# Interface substitutions in a nanobody directed at a mycobacterial amidase

The target was an amidase from Mycobacterium sp. 852002-40037_SCH5390672.

Target sequence: MLRKQPAAVLAVSVLLLAACSQSRPVATTAAPTTAMSTAPAAPVHGNQVAIDGFAFEPASVTVAAGTTVTWTNRDEEPHTVAASDGSFHSPGMGTGATFAHTFSTAGTFDYVCSIHPMMRGTVVVTG

Starting nanobody (VHH) sequence: QVQLVESGGGSVQAGGSLRLSCAASGSISSIKIMGWFRQAPGKEREGVAALNIEYRYTYYADSVKGRFTVSLDNAKNTVYLQMNSLKPEDTALYYCAAKLSPRRGYLDAEKYNYWGQGTQVTVSA

Structure prediction before any mutation:
Amino acid sequence: MLRKQPAAVLAVSVLLLAACSQSRPVATTAAPTTAMSTAPAAPVHGNQVAIDGFAFEPASVTVAAGTTVTWTNRDEEPHTVAASDGSFHSPGMGTGATFAHTFSTAGTFDYVCSIHPMMRGTVVVTG
Amino acid sequence: QVQLVESGGGSVQAGGSLRLSCAASGSISSIKIMGWFRQAPGKEREGVAALNIEYRYTYYADSVKGRFTVSLDNAKNTVYLQMNSLKPEDTALYYCAAKLSPRRGYLDAEKYNYWGQGTQVTVSA
């Protein structure tokens, strides 16, 4: 029954993902002169992927050859990072766990969570 | 929009069992998590159990683990709460709720989008 709603589900999903985009674009991302609000977090994570809400965020990341990409699980459920071509496979990742992989060769590397195979991501590696 | 209708409440002696039902209708494909909550007189509403619809993960408050079981009948769009070994402290108005996000906070009432009207469970000593 819950799987019978076609187009409306996509609209809801997009809204939820947008709400979880950390909403910093409209906020003052410029020079953070405030003492503590900007101190802890590194701003850009072109080589970092969050696992949040049964999704990889961002779903696609582009890095140069030689870059190490790091996944962090923010869900309560365990997840994995498993390349579709078998070139890398994380262990089970509990909440807060990280997995890192260094991409030496240019190419496109699709991956899934092996526990939840509809969770898909891609690393695009440029030469 | 989603409508939720609970049933199955009643009175039972301690040690007894009840099964609550929650029938869902409307835009039910948007529901990611179904939850059961309860509110005893003079207390805040608390999470009891929840079920992830797609992956069938279940979540329980510590106070009910091993006694309560949440389950789903997809054909009937109905979620059940089987309550065994009931205690007087389980006396409460029980609510079914639907959560449109699969993110954590499965027993946090503030994360739920739609609510039923509640069904009373009374457990006598």
């Amino acid at each position: 029954m819950l799987r019978k709603q076609p187009a409306a589900v996509l609209a809801v999903s997009v809204l939820l993902l947008a709400a979880c985009s950390q909403s910093r674009p409209v906020a003052t991302t410029a020079a953070p002169t405030t003492a503590m609000s900007t101190a802890p977090a590194a701003p850009v994570h072109g080589n970092q992927v969050a696992i949040d809400g049964f999704a990889f965020e961002p779903a696609s990341v582009t890095v140069a050859a030689g870059t190490t990409v790091t996944w962090t699980n923010r869900d309560e459920e365990p997840h994995t990072v498993a390349a579709s071509d078998g070139s890398f496979h994380s262990p089970g990742m509990g909440t807060g766990a990280t997995f890192a992989h260094t991409f030496s060769t240019a190419g496109t590397f699709d991956y899934v969570c092996s526990i939840h195979p509809m969770m898909r991501g891609t690393v695009v590696v440029t030469g | 929009q989603v409508q939720l209708v609970e049933s199955g409440g009643g009175s039972v002696q301690a040690g007894g069992s009840l099964r609550l039902s929650c029938a869902a209708s409307g835009s039910i494909s948007s529901i990611k998590i179904m939850g059961w909550f309860r509110q005893a007189p003079g207390k805040e509403r608390e999470g009891v159990a929840a079920l992830n619809i797609e992956y069938r993960y279940t979540y329980y408050a510590d106070s009910v683990k091993g006694r309560f079981t949440v389950s789903l009948d997809n054909a009937k769009n109905t979620v059940y709460l089987q309550m065994n070994s009931l205690k007087p402290e389980d006396t409460a108005l029980y609510y079914c709720a639907a959560k449109l996000s699969p993110r954590r906070g499965y027993l946090d009432a503030e994360k739920y989008n739609y609510w039923g009207q509640g069904t009373q469970v009374t457990v006598s000593a």

Residues were numbered sequentially along each chain, without an antibody numbering scheme. All structures and binding outcomes were computational predictions, and none was measured.

## 1. P102I

Binder P102, in CDR3, rested against target G53. Its replacement by isoleucine was predicted to impair binding, so the starting design remained the incumbent. The variant could not be placed reliably on the target. Proline may have held the loop in a useful shape, or the branched isoleucine may have fitted poorly against the target backbone.

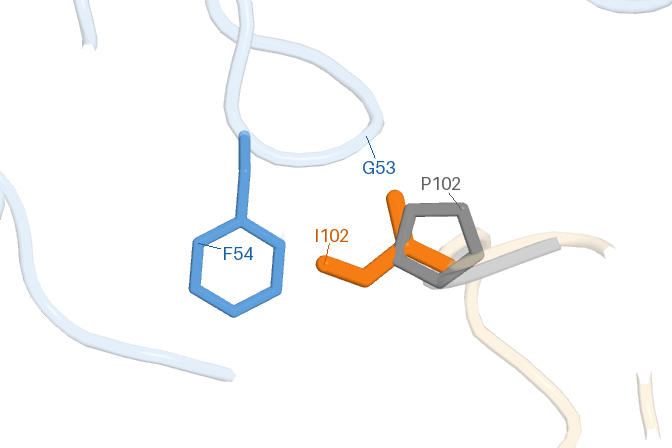
P102I laid onto the earlier pose near target G53 and F54, with the old side chain gray, the new one orange and target residues blue. Throughout, dashed lines are the polar contacts of just the one model drawn; the discussion ignores those that don't recur across predictions.

## 2. R103K

In CDR3, binder R103 formed salt bridges with the target strand residues D52 and E57. Lysine came out ahead in the prediction, and R103K was carried forward.

K103 kept both salt bridges and also lay against target D52 and G53. The pose shifted, bringing binder Y59 into closer contact with target E77, while binder R104 lost its salt bridge to target E76. The smaller charged group of lysine may have allowed a snugger fit while still pairing with the acids.

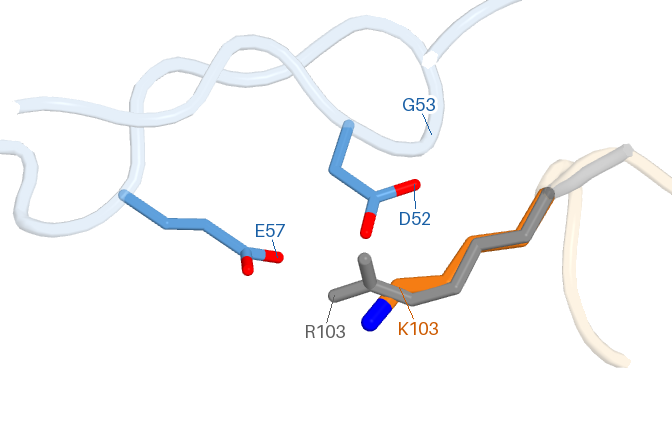
R103K with target D52, G53 and E57, the old binder laid onto the new pose.

## 3. Y57E

Binder Y57, in CDR2, lay against target F54 and E77 and hydrogen-bonded to target H116. With glutamate there, computed binding went down sharply, and the incumbent was kept. No dependable pose emerged. Removing the ring and placing a negative charge near target E77 were both plausible causes.

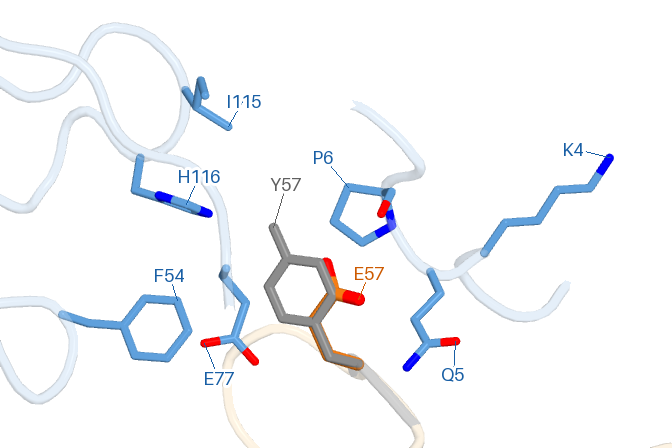
Y57E laid onto the earlier pose, with target residues including F54, E77, I115 and H116.

## 4. Y57K

Lysine next replaced the same binder tyrosine, which touched target F54, E77 and H116. This variant fell far behind the incumbent in the prediction, and its binding geometry was uncertain. Because both charges fared badly, loss of the tyrosine was a likelier common explanation than charge repulsion.

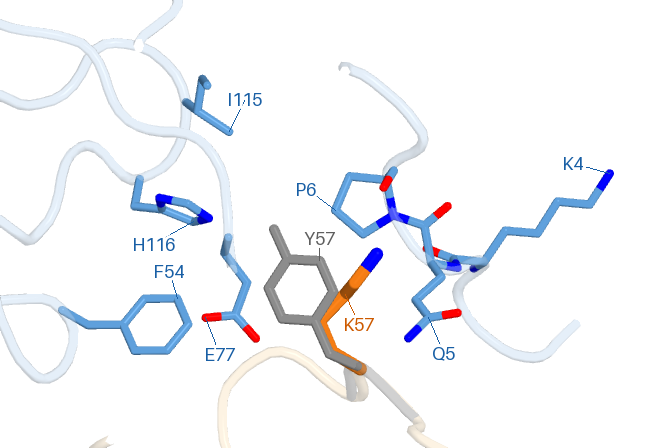
Y57K laid onto the earlier pose, with target residues including F54, E77, I115 and H116.

## 5. T58Y

Binder T58, in CDR2, had no persistent contact with the target. Substituting tyrosine left computed binding essentially unchanged, and the incumbent retained threonine. Y58 also made no lasting contact, suggesting that the added ring lay outside the interface.

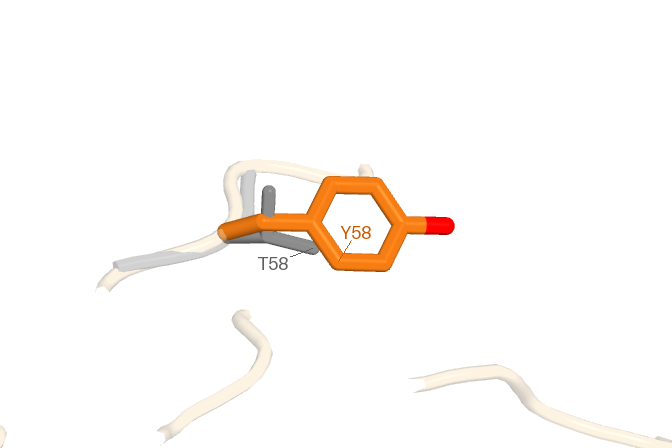
T58Y, with no target residue close enough to be drawn.

## 6. Y57L

This variant put leucine in place of binder Y57, the neighbor of target F54, E77 and H116. It underperformed the incumbent in silico and was set aside.

In a shifted pose, L57 still touched target F54 but lacked the E77 contact and the hydrogen bond to H116. The penalty was smaller than with either charged residue, consistent with a nonpolar side chain doing part of the work of tyrosine.

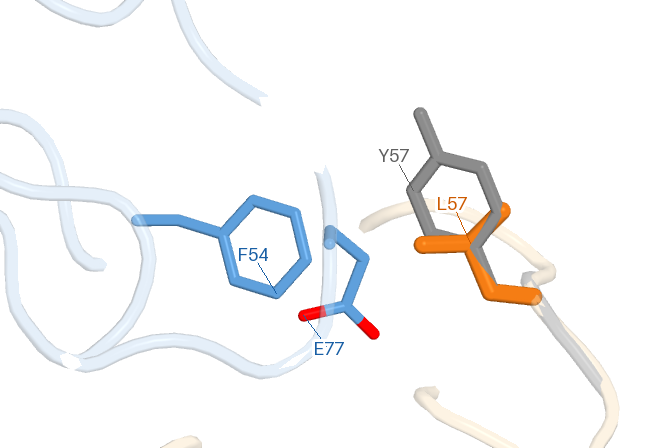
Y57L with target F54 and E77, the old binder laid onto the new pose.

## 7. R104Y

Binder R104, in CDR3, hydrogen-bonded to the backbone of target R74 and lay against target E76. Tyrosine was predicted to impair binding severely and was not adopted. The complex could not be modelled with confidence. A rigid, neutral ring may have been a poor substitute for a flexible cation beside this acidic target loop.

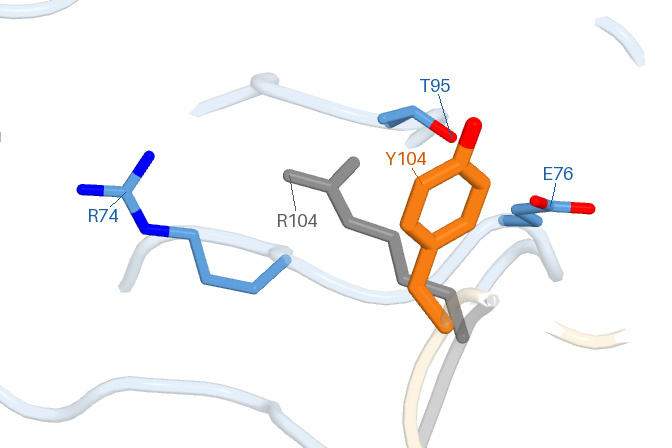
R104Y laid onto the earlier pose near target R74, E76 and T95.

## 8. Y55L

In CDR2, binder Y55 sat against target F54 and H116. Computed binding dropped steeply when it became leucine, leaving the incumbent in place. No reliable contacts could be assigned, but the result suggested that hydrophobicity alone did not replace a flat ring beside these two aromatic target residues.

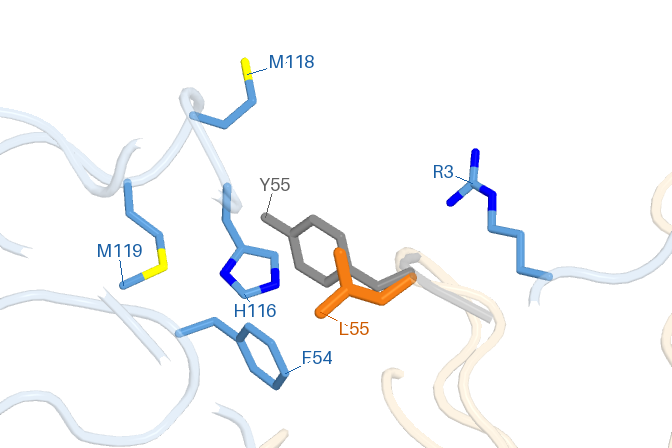
Y55L laid onto the earlier pose, with target residues including F54, H116 and M118.

## 9. T58V

Valine replaced binder T58, which had no consistent partner on the target. The variant came out far behind in the prediction and was discarded, with no well-defined pose. Contacts did not explain this result, particularly since the much larger tyrosine had been tolerated.

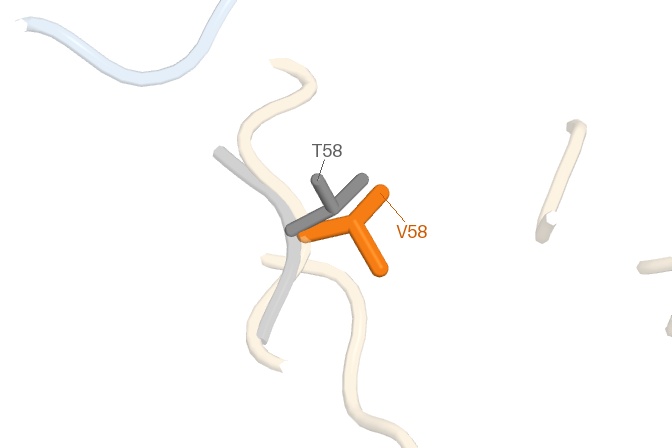
T58V laid onto the earlier pose, with no target residue close enough to be drawn.

## 10. Y55R

Binder Y55, in contact with target F54 and H116, was changed to arginine. The variant underperformed by a wide margin in silico, and the incumbent stood. Its placement on the target was unresolved. A long, charged side chain was probably ill suited to the patch that the aromatic ring had covered.

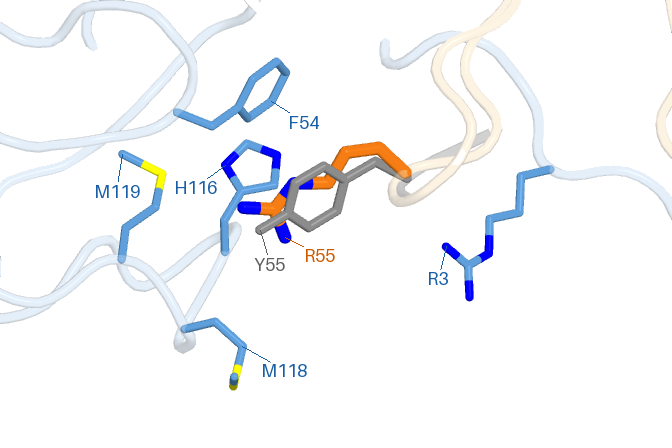
Y55R laid onto the earlier pose, with target residues including F54, H116 and M118.

## 11. Y55N

Asparagine was also tried in place of binder Y55, beside target F54 and H116. Computed binding went down greatly, so tyrosine stayed. No trustworthy pose was obtained. The short, polar amide presumably offered too little surface to cover the two target rings.

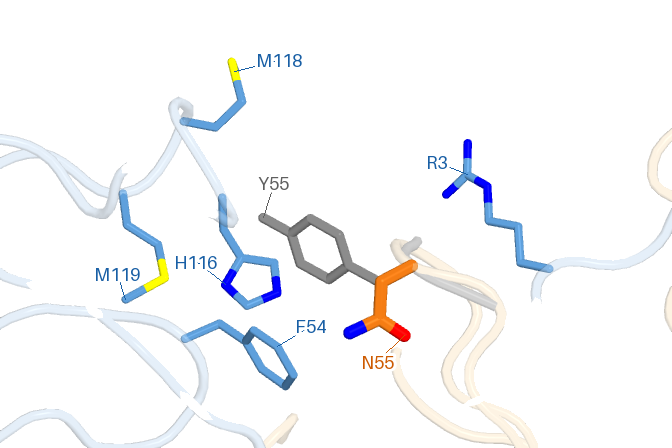
Y55N laid onto the earlier pose, with target residues including F54, H116 and M118.

## 12. Y106H

Binder Y106, in CDR3, contacted target E76 and E77 and hydrogen-bonded to the latter. The histidine variant outperformed the incumbent in silico, making R103K+Y106H the new incumbent.

H106 kept the contact with target E76 and the hydrogen bond to E77, no longer packed against E77, and added a backbone hydrogen bond to E76. As the pose shifted, binder G105 also gained a backbone hydrogen bond to target E76, and binder P102 reached target F54. Two interactions were lost: the salt bridge from binder K103 to target E57, and the hydrogen bond from binder R104 to the backbone of target R74. The smaller ring may have let the CDR3 backbone settle against the acidic loop, outweighing those losses.

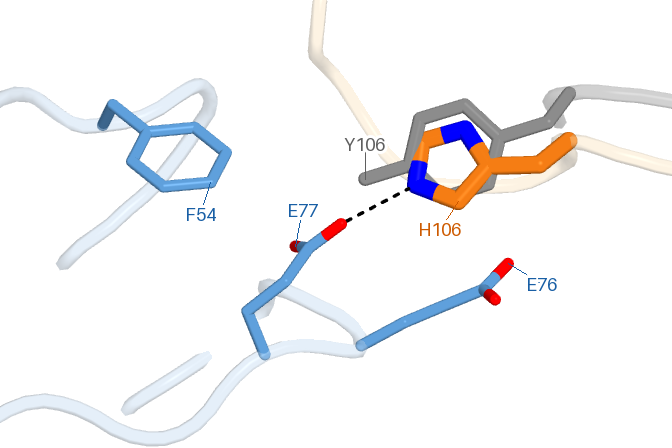
Y106H with target F54, E76 and E77.

## 13. Y55H

In the new incumbent, binder Y55 still rested on target F54 and H116. Histidine came out about level in the prediction and was not carried forward. H55 maintained both contacts despite a shift in pose. This suggested that an aromatic ring mattered more here than the tyrosine hydroxyl.

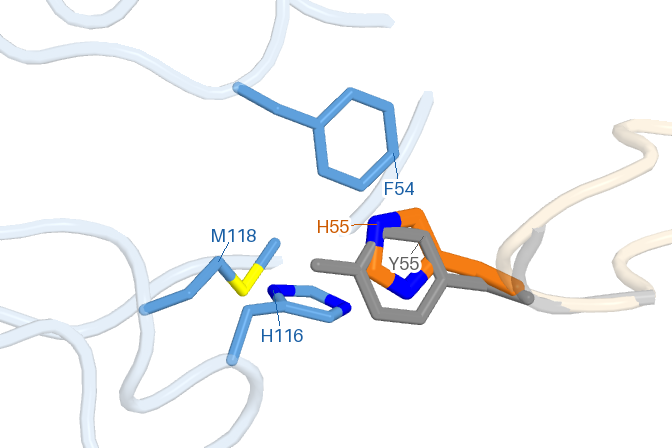
Y55H with target F54, H116 and M118, the old binder laid onto the new pose.

## 14. H106R

Arginine replaced binder H106, which touched target E76 and made hydrogen bonds to E76 and E77. The substitution was predicted to impair binding greatly, and histidine was retained.

R106 formed salt bridges with both glutamates, and in the shifted pose binder K103 regained its bridge to target E57. However, the backbone hydrogen bonds from binder positions 105 and 106 to target E76 disappeared, as did the contact of binder P102 with target F54. Close loop fit appeared to matter more than added charge pairs, which can contribute little when exposed to water.

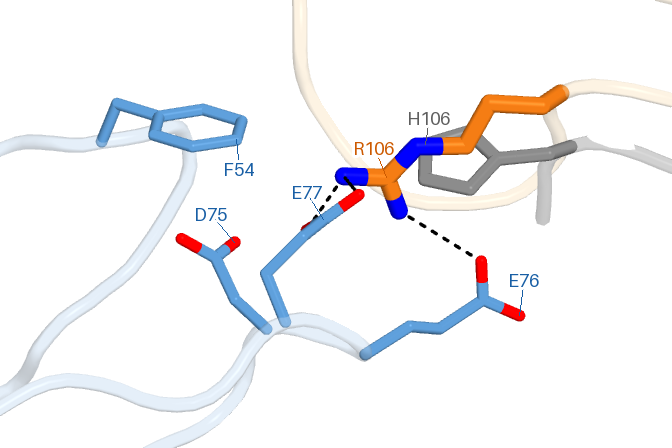
H106R with target F54, D75, E76 and E77.

## 15. R104H

Binder R104, by now in contact only with target E76, was changed to histidine. The variant came out behind in the prediction, and the incumbent was unchanged. H104 still touched target E76, but the nanobody adopted a different pose. Together with R104Y, this suggested that the reach or positive charge of arginine was useful even without a persistent salt bridge.

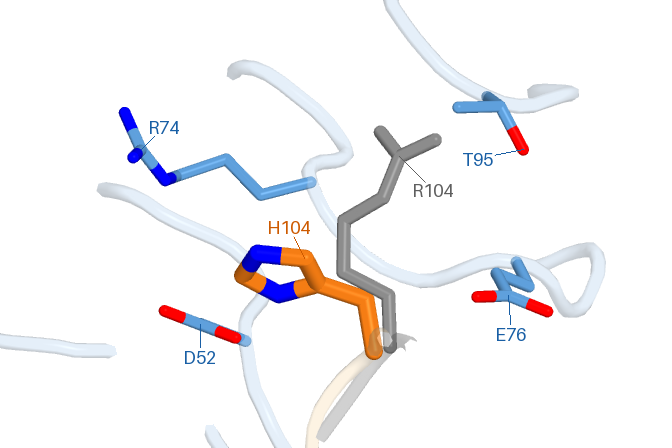
R104H with target D52, R74, E76 and T95.

## 16. Y55L

Leucine again replaced binder Y55 beside target F54 and H116, this time in the R103K+Y106H background. Computed binding went down, and the substitution was not kept.

In a shifted pose, L55 touched target F54 but no longer H116, supporting the inference that a ring was needed to span both. The drop was milder than in variant 8, perhaps because the rearranged CDR3 contacts helped hold the nanobody in place.

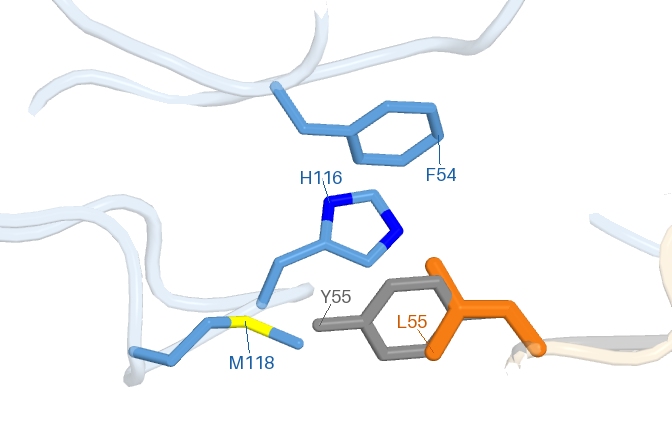
Y55L with target F54, H116 and M118, the old binder laid onto the new pose.

## Final design and the preferences of the target

The best design was R103K+Y106H. It came out far ahead of the starting nanobody in the prediction, although its interface was modelled with only moderate confidence.

Final sequence: QVQLVESGGGSVQAGGSLRLSCAASGSISSIKIMGWFRQAPGKEREGVAALNIEYRYTYYADSVKGRFTVSLDNAKNTVYLQMNSLKPEDTALYYCAAKLSPKRGHLDAEKYNYWGQGTQVTVSA

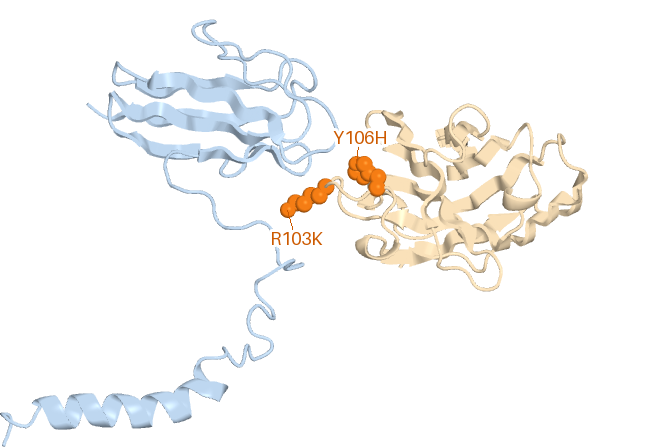
The final complex, with the target pale blue, the binder pale orange and the side chains of R103K+Y106H as orange spheres.

The predictions favored aromatic CDR2 side chains over target F54 and H116. Binder position 55 accepted tyrosine or histidine, whereas position 57 did best with tyrosine, which combined packing with a hydrogen bond. Binder Y59 also engaged target E77, but was never varied.

In CDR3, the predictions favored proline at 102 against target G53 and F54, lysine at 103 beside target D52, and arginine at 104 along target E76. At 106 they favored the compact histidine, which accompanied backbone hydrogen bonds from binder G105 and H106 to target E76.

The predictions argued against non-aromatic residues at binder positions 55 and 57, isoleucine at 102, rings at 104 and, for unexplained reasons, valine at 58. They also disfavored arginine at 106: even on this acidic surface, a closely fitting loop appeared preferable to extra salt bridges.